# A helical minibinder against a bacterial monooxygenase

The target is a bacterial antibiotic biosynthesis monooxygenase, possibly one domain of a larger protein. Its site comprises two helical stretches rich in charged side chains.

Target sequence: MLVLVVSLKVKSEMRAKFLEAAEDDSTCSVRDEPGCLRFDVVQDQADPNHFFFYEVYRDEAALEAHRKTPHYPRWRQAAEVCLAEPSQVTRSVSVFPRAYR

Starting binder, 72 residues: GKLTLEERVEKVRVLVEAYKKAPDKKPVADELYTAFGYLVIALEEEEYTDEIAKQRKEVKALVTEVVLDAYQ

The predicted pose of the binder on its target:
Amino acid sequence: MLVLVVSLKVKSEMRAKFLEAAEDDSTCSVRDEPGCLRFDVVQDQADPNHFFFYEVYRDEAALEAHRKTPHYPRWRQAAEVCLAEPSQVTRSVSVFPRAYR
Amino acid sequence: GKLTLEERVEKVRVLVEAYKKAPDKKPVADELYTAFGYLVIALEEEEYTDEIAKQRKEVKALVTEVVLDAYQ
Repeated sequence: MLVLVVSLKVKSEMRAKFLEAAEDDSTCSVRDEPGCLRFDVVQDQADPNHFFFYEVYRDEAALEAHRKTPHYPRWRQAAEVCLAEPSQVTRSVSVFPRAYR
Repeated sequence: GKLTLEERVEKVRVLVEAYKKAPDKKPVADELYTAFGYLVIALEEEEYTDEIAKQRKEVKALVTEVVLDAYQ
């Protein structure tokens, strides 16, 4: 599995808009993309404006399909206006669990 | 087809003006956000120039004002 671990720092005044867009991206990806196996959005307990995405795709082709969805431009718009700095993406491969349920 | 970068910038600017005049703002805002999202994606495919960076900053400021106005 291809995994993206994304660190996102949001502007305080944009946090609510960011969360609407993050929910849209997470929900649409899991619902509409057969190759998106997981899309978790979590908040840093130490910093309410710091979030992580944990995105799991079947393979590279699934990630490319994600970037061609109609919801992806909506996320990209929101990221551009809501983030205080560019997101940090760690591109990873899954090690465990050996299979997603 | 595929829009040029200049055409994408113009589309966003036109939609910002349409938003200001719209009696029902949500459909226009939704169209604007989609158009700006595609512009951001297209800008990542371009070689950096000072002009591209300036256009990105200017359009981002316009869209940011719409986001702040629309969010209640």

One target stretch presents Glu13, Met14, Ala16, Lys17 and Glu20, and the other Tyr72, Pro73, Arg74, Arg76, Gln77, Glu80 and Val81. The binder faces them with its second and third helices.

All structures and binding outcomes here come from computation, and none has been measured. Each candidate adds a few swaps to the working design, the best so far, and is compared with it. Swaps are discarded unless stated otherwise.

## The contact face of helices 2 and 3

The first candidate is Lys60→Met + Val67→Trp. Binder Lys60 hydrogen-bonds to the backbone of target Glu80, near the like-charged target Lys11, while Val67 rests against target Met14 and Lys17. Predicted binding goes down, and the binder's placement becomes uncertain. Methionine cannot donate that hydrogen bond, and tryptophan may be too bulky.

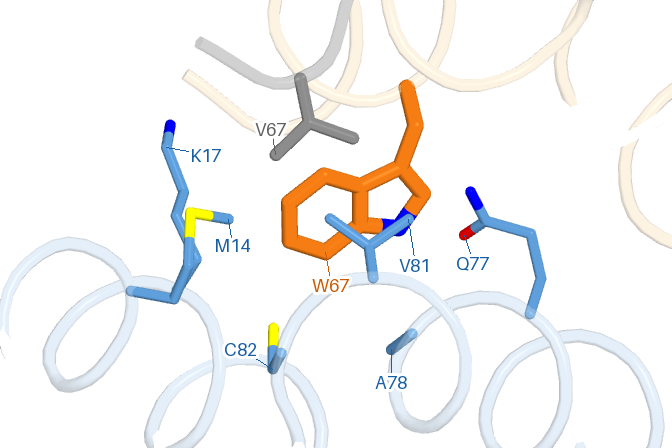
Val67→Trp, with the old side chain gray, the new one orange, and target residues including Met14 and Lys17 blue. The close-ups each come from a single predicted structure, whose polar contacts are dashed; some don't hold up in repeat predictions, and the text doesn't count them.

Tyr33→Arg + Tyr71→Met replaces two rings, one lying on target Gln77, the other on target Ala16 and Lys17. Modelled with the target, this variant seems a far weaker binder. No reliable complex emerges, perhaps because flexible chains substitute poorly for flat packing surfaces.

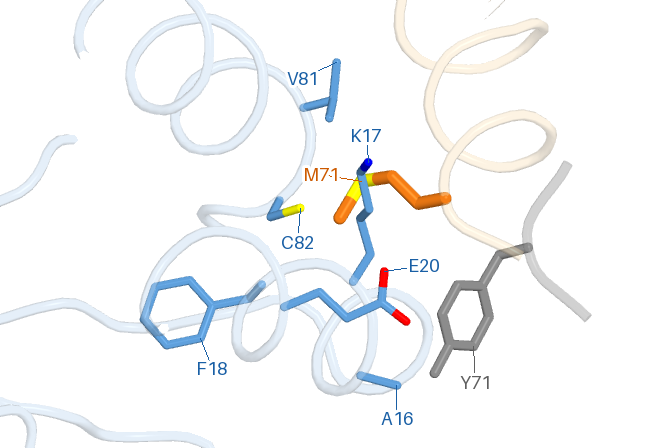
Tyr71→Met beside target Ala16, Lys17 and Glu20.

In Tyr33→Asp + Gly37→Met + Leu68→Glu, the original tyrosine meets target Gln77, the glycine grazes target Pro73, Arg76 and Gln77, and the leucine covers target Met14. The variant is expected to bind much less strongly. Its contacts are unresolved; acids at packing positions and crowding at the glycine are both plausible causes.

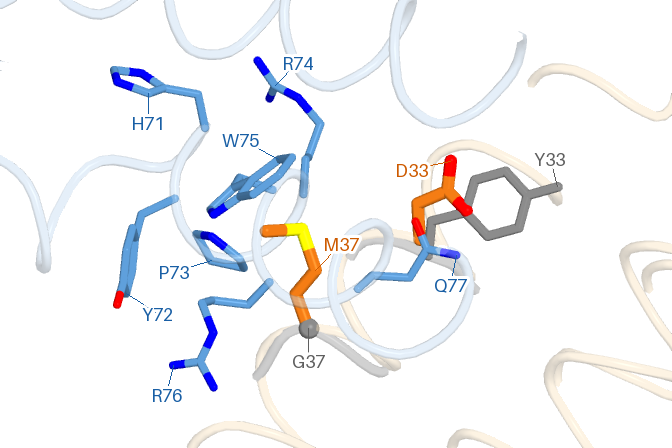
Gly37→Met and Tyr33→Asp with target Pro73, Arg76 and Gln77.

Val40→Arg + Lys60→Gln + Val67→Leu alters a valine against target Arg76 and Glu80, the lysine on that same glutamate, and the valine against target Met14 and Lys17. Computed binding trails the working design's by far, with no dependable arrangement. The new arginine may repel target Arg76, though the other swaps could contribute.

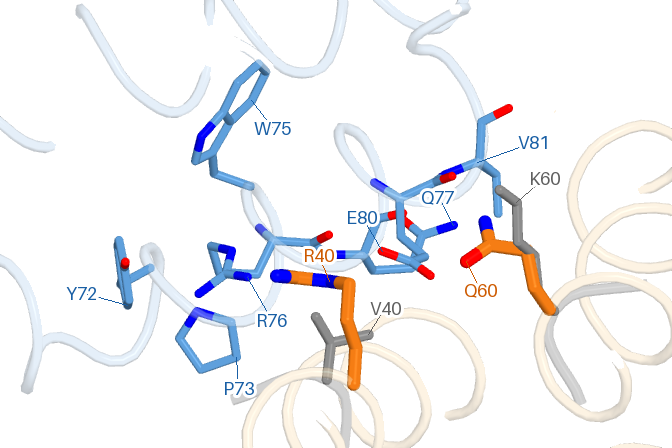
Val40→Arg and Lys60→Gln near target Arg76 and Glu80.

Next comes Val40→Ile + Ile41→Met + Tyr71→Phe. Binder Ile41 nestles against target Tyr72, Pro73 and Arg76, beside Val40, while Tyr71 covers target Ala16 and Lys17. Binding falls in the prediction, and the docking is unsettled. All three swaps preserve nonpolar surface, suggesting that exact shape, or the tyrosine hydroxyl, also matters.

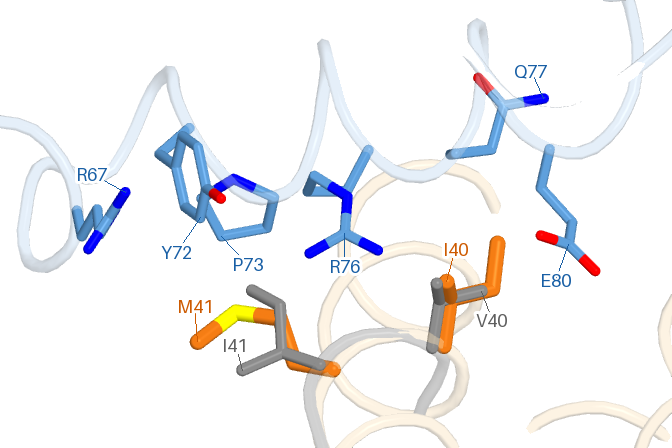
Ile41→Met and Val40→Ile facing target Tyr72, Pro73, Arg76 and Glu80.

Ile41→Val + Thr64→Ser trims that isoleucine and a threonine that brushes target Met14 and Val81. The modelled variant appears to be a weaker binder and cannot be placed reliably. Each swap removes one carbon, which may loosen the packing.

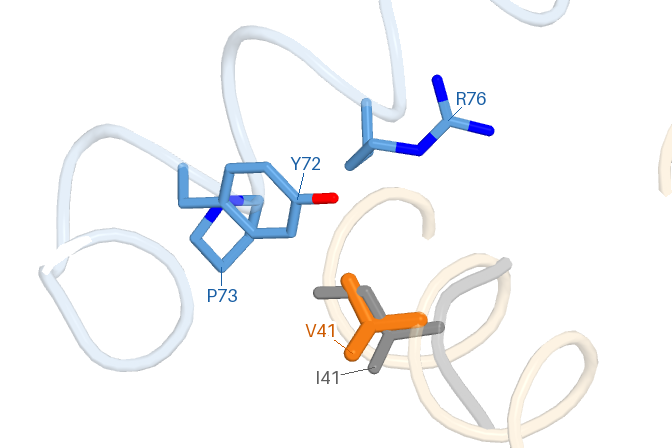
Ile41→Val with target Tyr72, Pro73 and Arg76.

## Around target Pro73, Arg76 and Glu80

Ile41→Val + Glu44→Gln combines the same trim with neutralizing a glutamate that forms a salt bridge to target Arg76. This variant is predicted to bind far less strongly, without a clear binding geometry. The drop exceeds the previous one, pointing to the lost charge, although neither candidate isolates it.

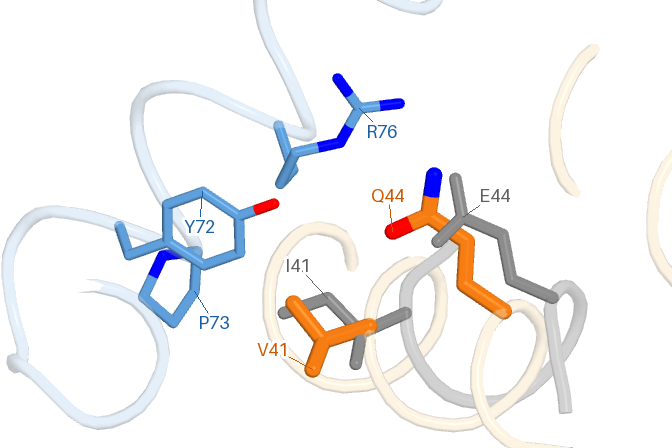
Ile41→Val and Glu44→Gln beside target Tyr72, Pro73 and Arg76.

Val40→Asn + Arg56→Asp changes the valine on target Arg76 and Glu80, and an arginine that sits near the former and pairs with the latter. Predicted binding falls far behind that of the working design. The interface is undefined, but repulsion between aspartate and target Glu80 and poorer packing by asparagine are reasonable suspects.

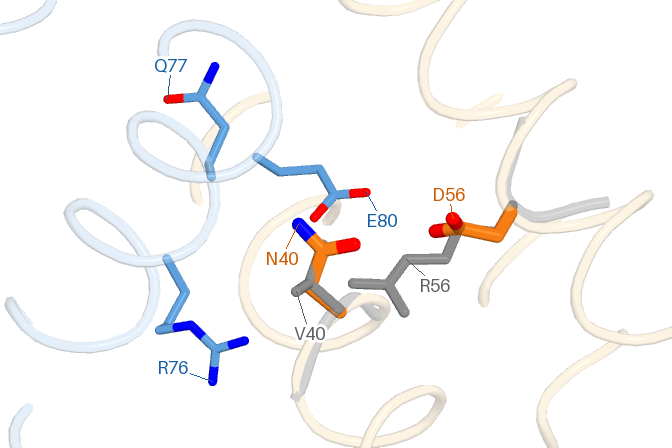
Val40→Asn and Arg56→Asp with target Arg76, Gln77 and Glu80.

Glu44→Ala + Lys60→Asp replaces partners of target Arg76 and Glu80, respectively. Computed binding drops sharply, leaving no trustworthy complex. Alanine cannot form a salt bridge, and aspartate probably sets one acid against another.

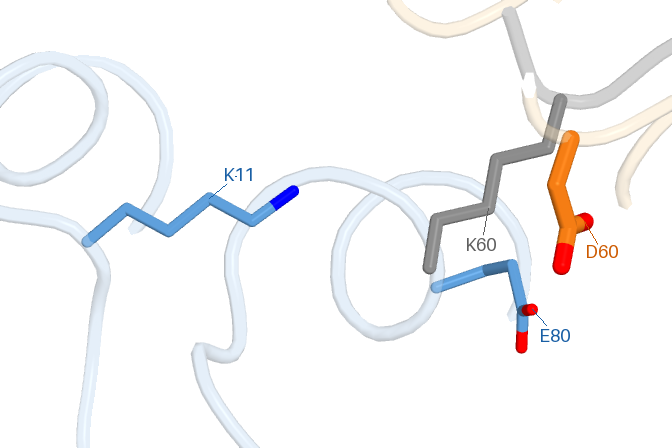
Lys60→Asp near target Lys11 and Glu80.

Val40→Leu + Glu44→Arg changes two neighbours of target Arg76, one nonpolar and one acidic. As modelled, the variant seems a much weaker binder, with an uncertain position. Charge reversal likely turns attraction into repulsion, and leucine may also fit poorly.

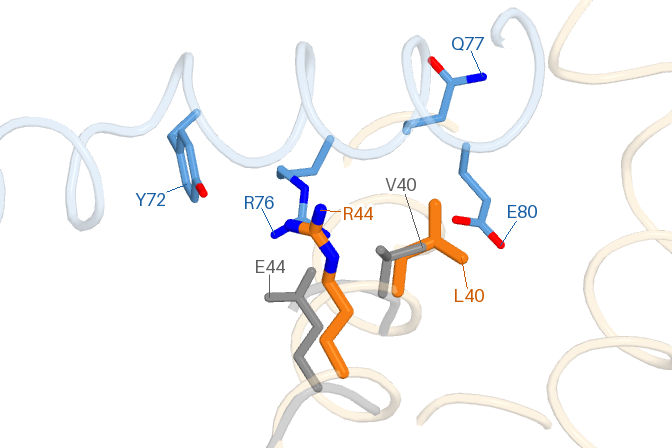
Glu44→Arg and Val40→Leu around target Arg76 and Glu80.

Tyr38→Asn + Glu44→Asp shortens a side chain on target Pro73 and the acid paired with target Arg76. The variant is expected to bind more strongly and becomes the working design. Binder Asn38 still meets the proline, and Asp44 keeps the salt bridge. Shorter side chains may cost less to immobilize, but the unchanged contacts do not explain the gain.

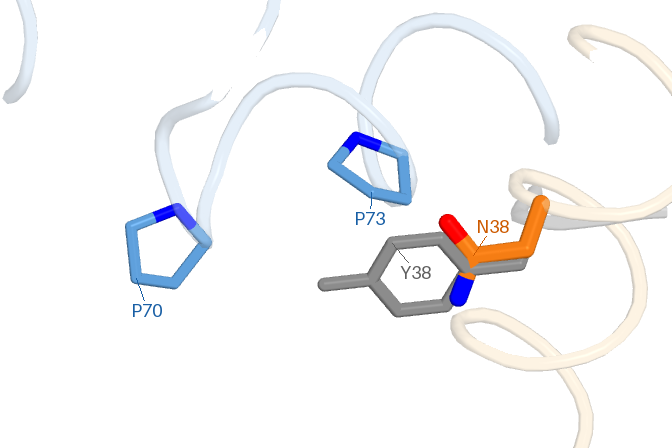
Tyr38→Asn beside target Pro70 and Pro73.

Thr34→Met + Gly37→Tyr enlarges two residues that skim the target, the threonine at Pro73 and Arg74, the glycine at Pro73, Arg76 and Gln77. Modelled binding lags far behind the working design's. No convincing complex forms, possibly because the added bulk holds helix 2 off the surface.

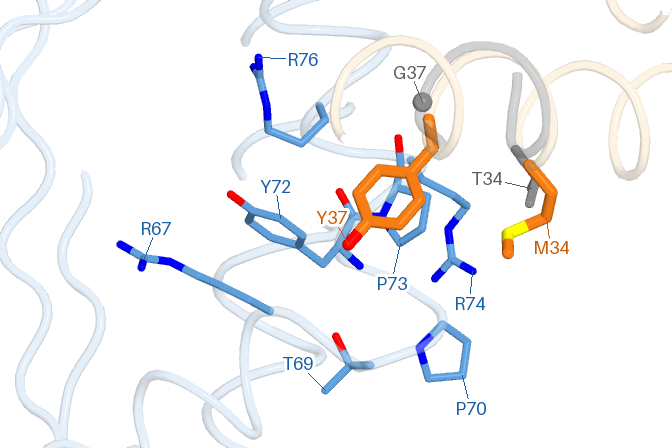
Thr34→Met and Gly37→Tyr with target Pro73, Arg74 and Arg76.

Thr34→Gln + Val63→Leu changes the same threonine and a valine in light contact with target Gln77 and Val81. Predicted binding goes down steeply, and the contacts cannot be assigned. Both replacements are larger, so light contact may not mean spare room.

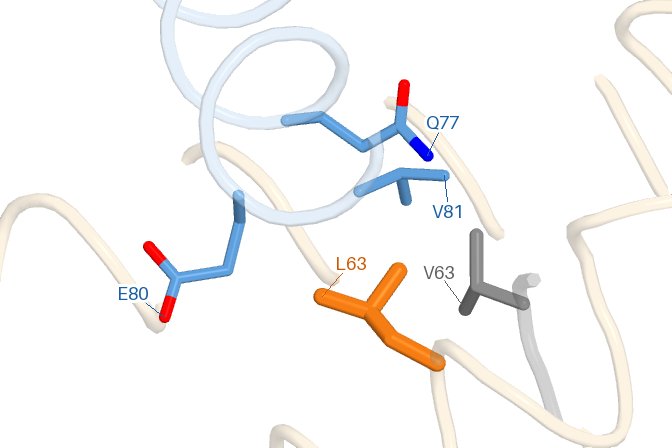
Val63→Leu near target Gln77, Glu80 and Val81.

## The contact face and its supporting scaffold

Leu5→Ala + Lys20→Glu + Arg56→Lys alters two helix 1 residues without lasting target contacts, plus the arginine paired with target Glu80 near target Arg76. In the modelled complex, this variant seems a far stronger binder, and all three swaps are kept.

Binder Lys56 retains the salt bridge without the close approach to target Arg76. Binder Lys60 gains its own salt bridge to target Glu80 and is no longer close to target Lys11. Better charge matching is a likely explanation, although the helix 1 swaps may help indirectly.

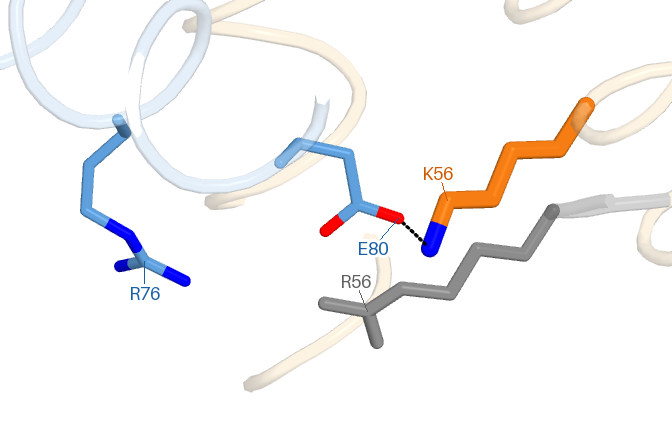
Arg56→Lys with target Arg76 and Glu80.

Tyr33→Phe + Leu62→Gln changes the ring on target Gln77 and a leucine with no persistent target partner. The variant is predicted to bind about as strongly, so the working design stands. Binder Phe33 keeps the contact and Gln62 gains none, suggesting that the hydroxyl is dispensable.

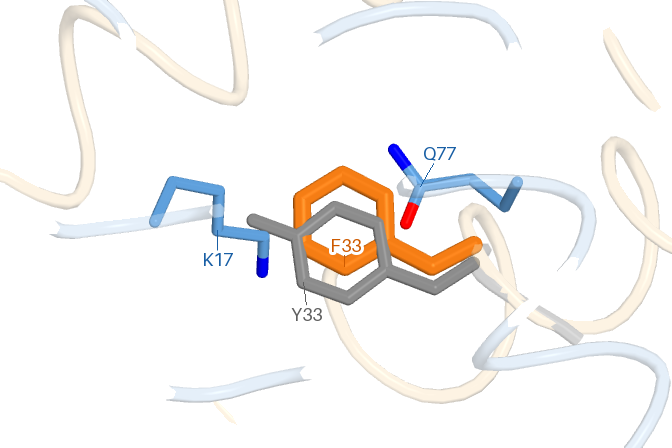
Tyr33→Phe beside target Lys17 and Gln77.

Pro23→Lys + Ala70→Ile replaces a loop proline outside the interface and an alanine that grazes target Lys17. Computed binding surpasses that of the working design, and both swaps carry forward. Neither new residue touches the target consistently, so the contacts leave this gain unexplained.

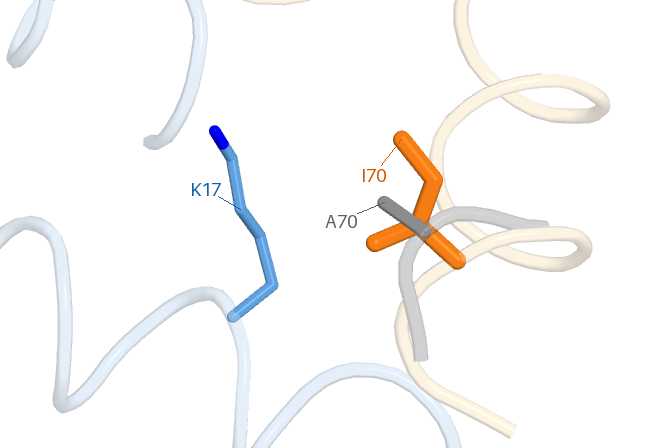
Ala70→Ile near target Lys17.

## From target Gln77 to the Lys17 edge

In Phe36→Tyr + Val40→Ile, both original residues lean on target Glu80, and the phenylalanine also meets target Gln77. Predicted binding declines. The replacements keep those contacts, but binder Lys56 loses its salt bridge to target Glu80. Slightly larger neighbours may disturb the charge pair.

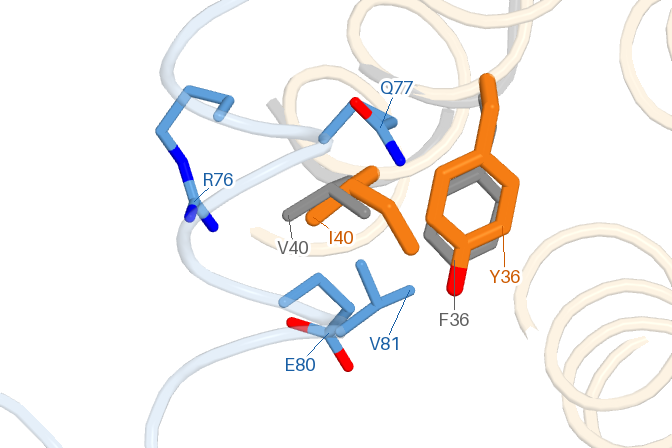
Phe36→Tyr and Val40→Ile with target Gln77 and Glu80.

Gly37→Tyr + Asn38→Gln + Gln72→Asn changes two residues over target Pro73 and the terminal glutamine, which brushes target Glu13. The modelled variant looks a far weaker binder and has no well-defined placement. Crowding by tyrosine is again plausible, though the swap is never tested alone.

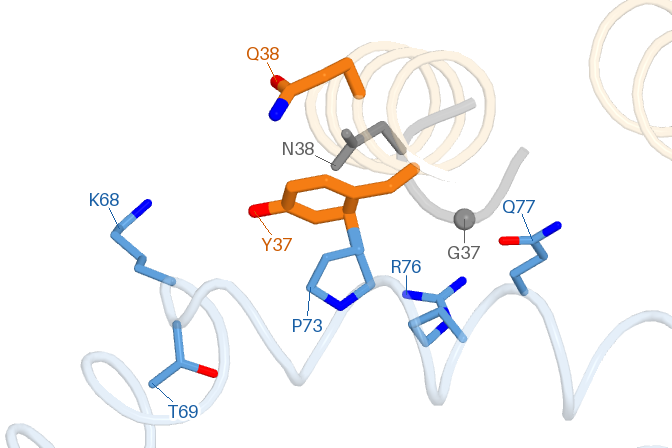
Gly37→Tyr and Asn38→Gln facing target Pro73, Arg76 and Gln77.

Tyr33→His + Tyr71→Gln replaces the tyrosine on target Gln77 and one that now lies across target Ala16, Lys17 and Glu20, hydrogen-bonding to that glutamate. The variant is expected to bind much less strongly. Its geometry is uncertain, but smaller, more polar side chains probably provide too little packing surface.

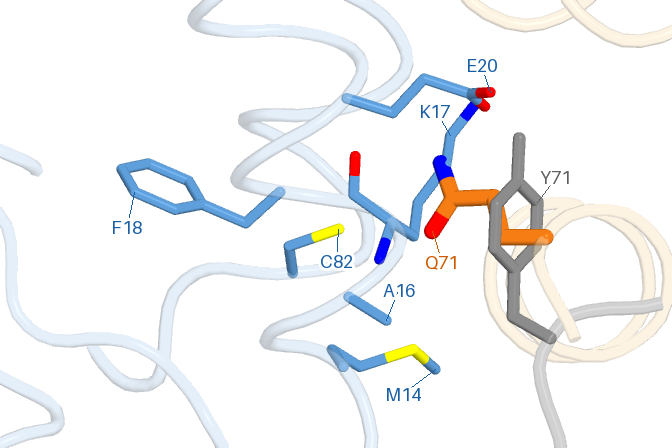
Tyr71→Gln beside target Ala16, Lys17 and Glu20.

## The interface as a whole

The best design carries Leu5→Ala + Lys20→Glu + Pro23→Lys + Tyr38→Asn + Glu44→Asp + Arg56→Lys + Ala70→Ile. It is predicted to bind far better than the starting binder, through a confidently modelled interface.

Final sequence: GKLTAEERVEKVRVLVEAYEKAKDKKPVADELYTAFGNLVIALDEEEYTDEIAKQKKEVKALVTEVVLDIYQ

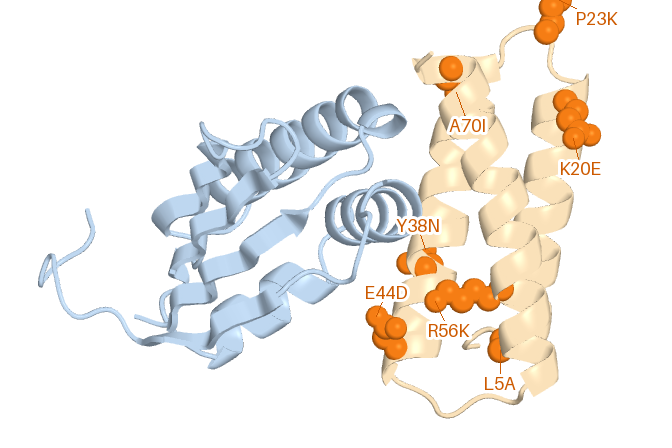
The final complex, with the target pale blue, the binder pale orange, and side chains that differ from the start as orange spheres.

The predictions favor matching the target's neighbouring Arg76 and Glu80 with opposite charges: a short acid at binder position 44, and lysines at 56 and 60. In the best design, these lysines reach the glutamate without crowding the target's positive groups.

They also favor close packing around those charges. On helix 2, that means tyrosine or phenylalanine at 33 against target Gln77, Phe36 and Val40 against target Glu80, and compact Asn38 and branched Ile41 against target Pro73. On helix 3, Val63 meets target Gln77, nonpolar Val67 and Leu68 cover target Met14, and Tyr71 supplies a ring and a hydrogen bond at target Glu20.

Because the swaps come in groups, individual preferences remain inferences. With that limit, the predictions favor avoiding extra bulk at binder positions 34, 37 and 40, smaller or reshaped side chains at 41, loss of the large rings at 33 and 71, and neutralized or reversed charges at 44, 56 and 60.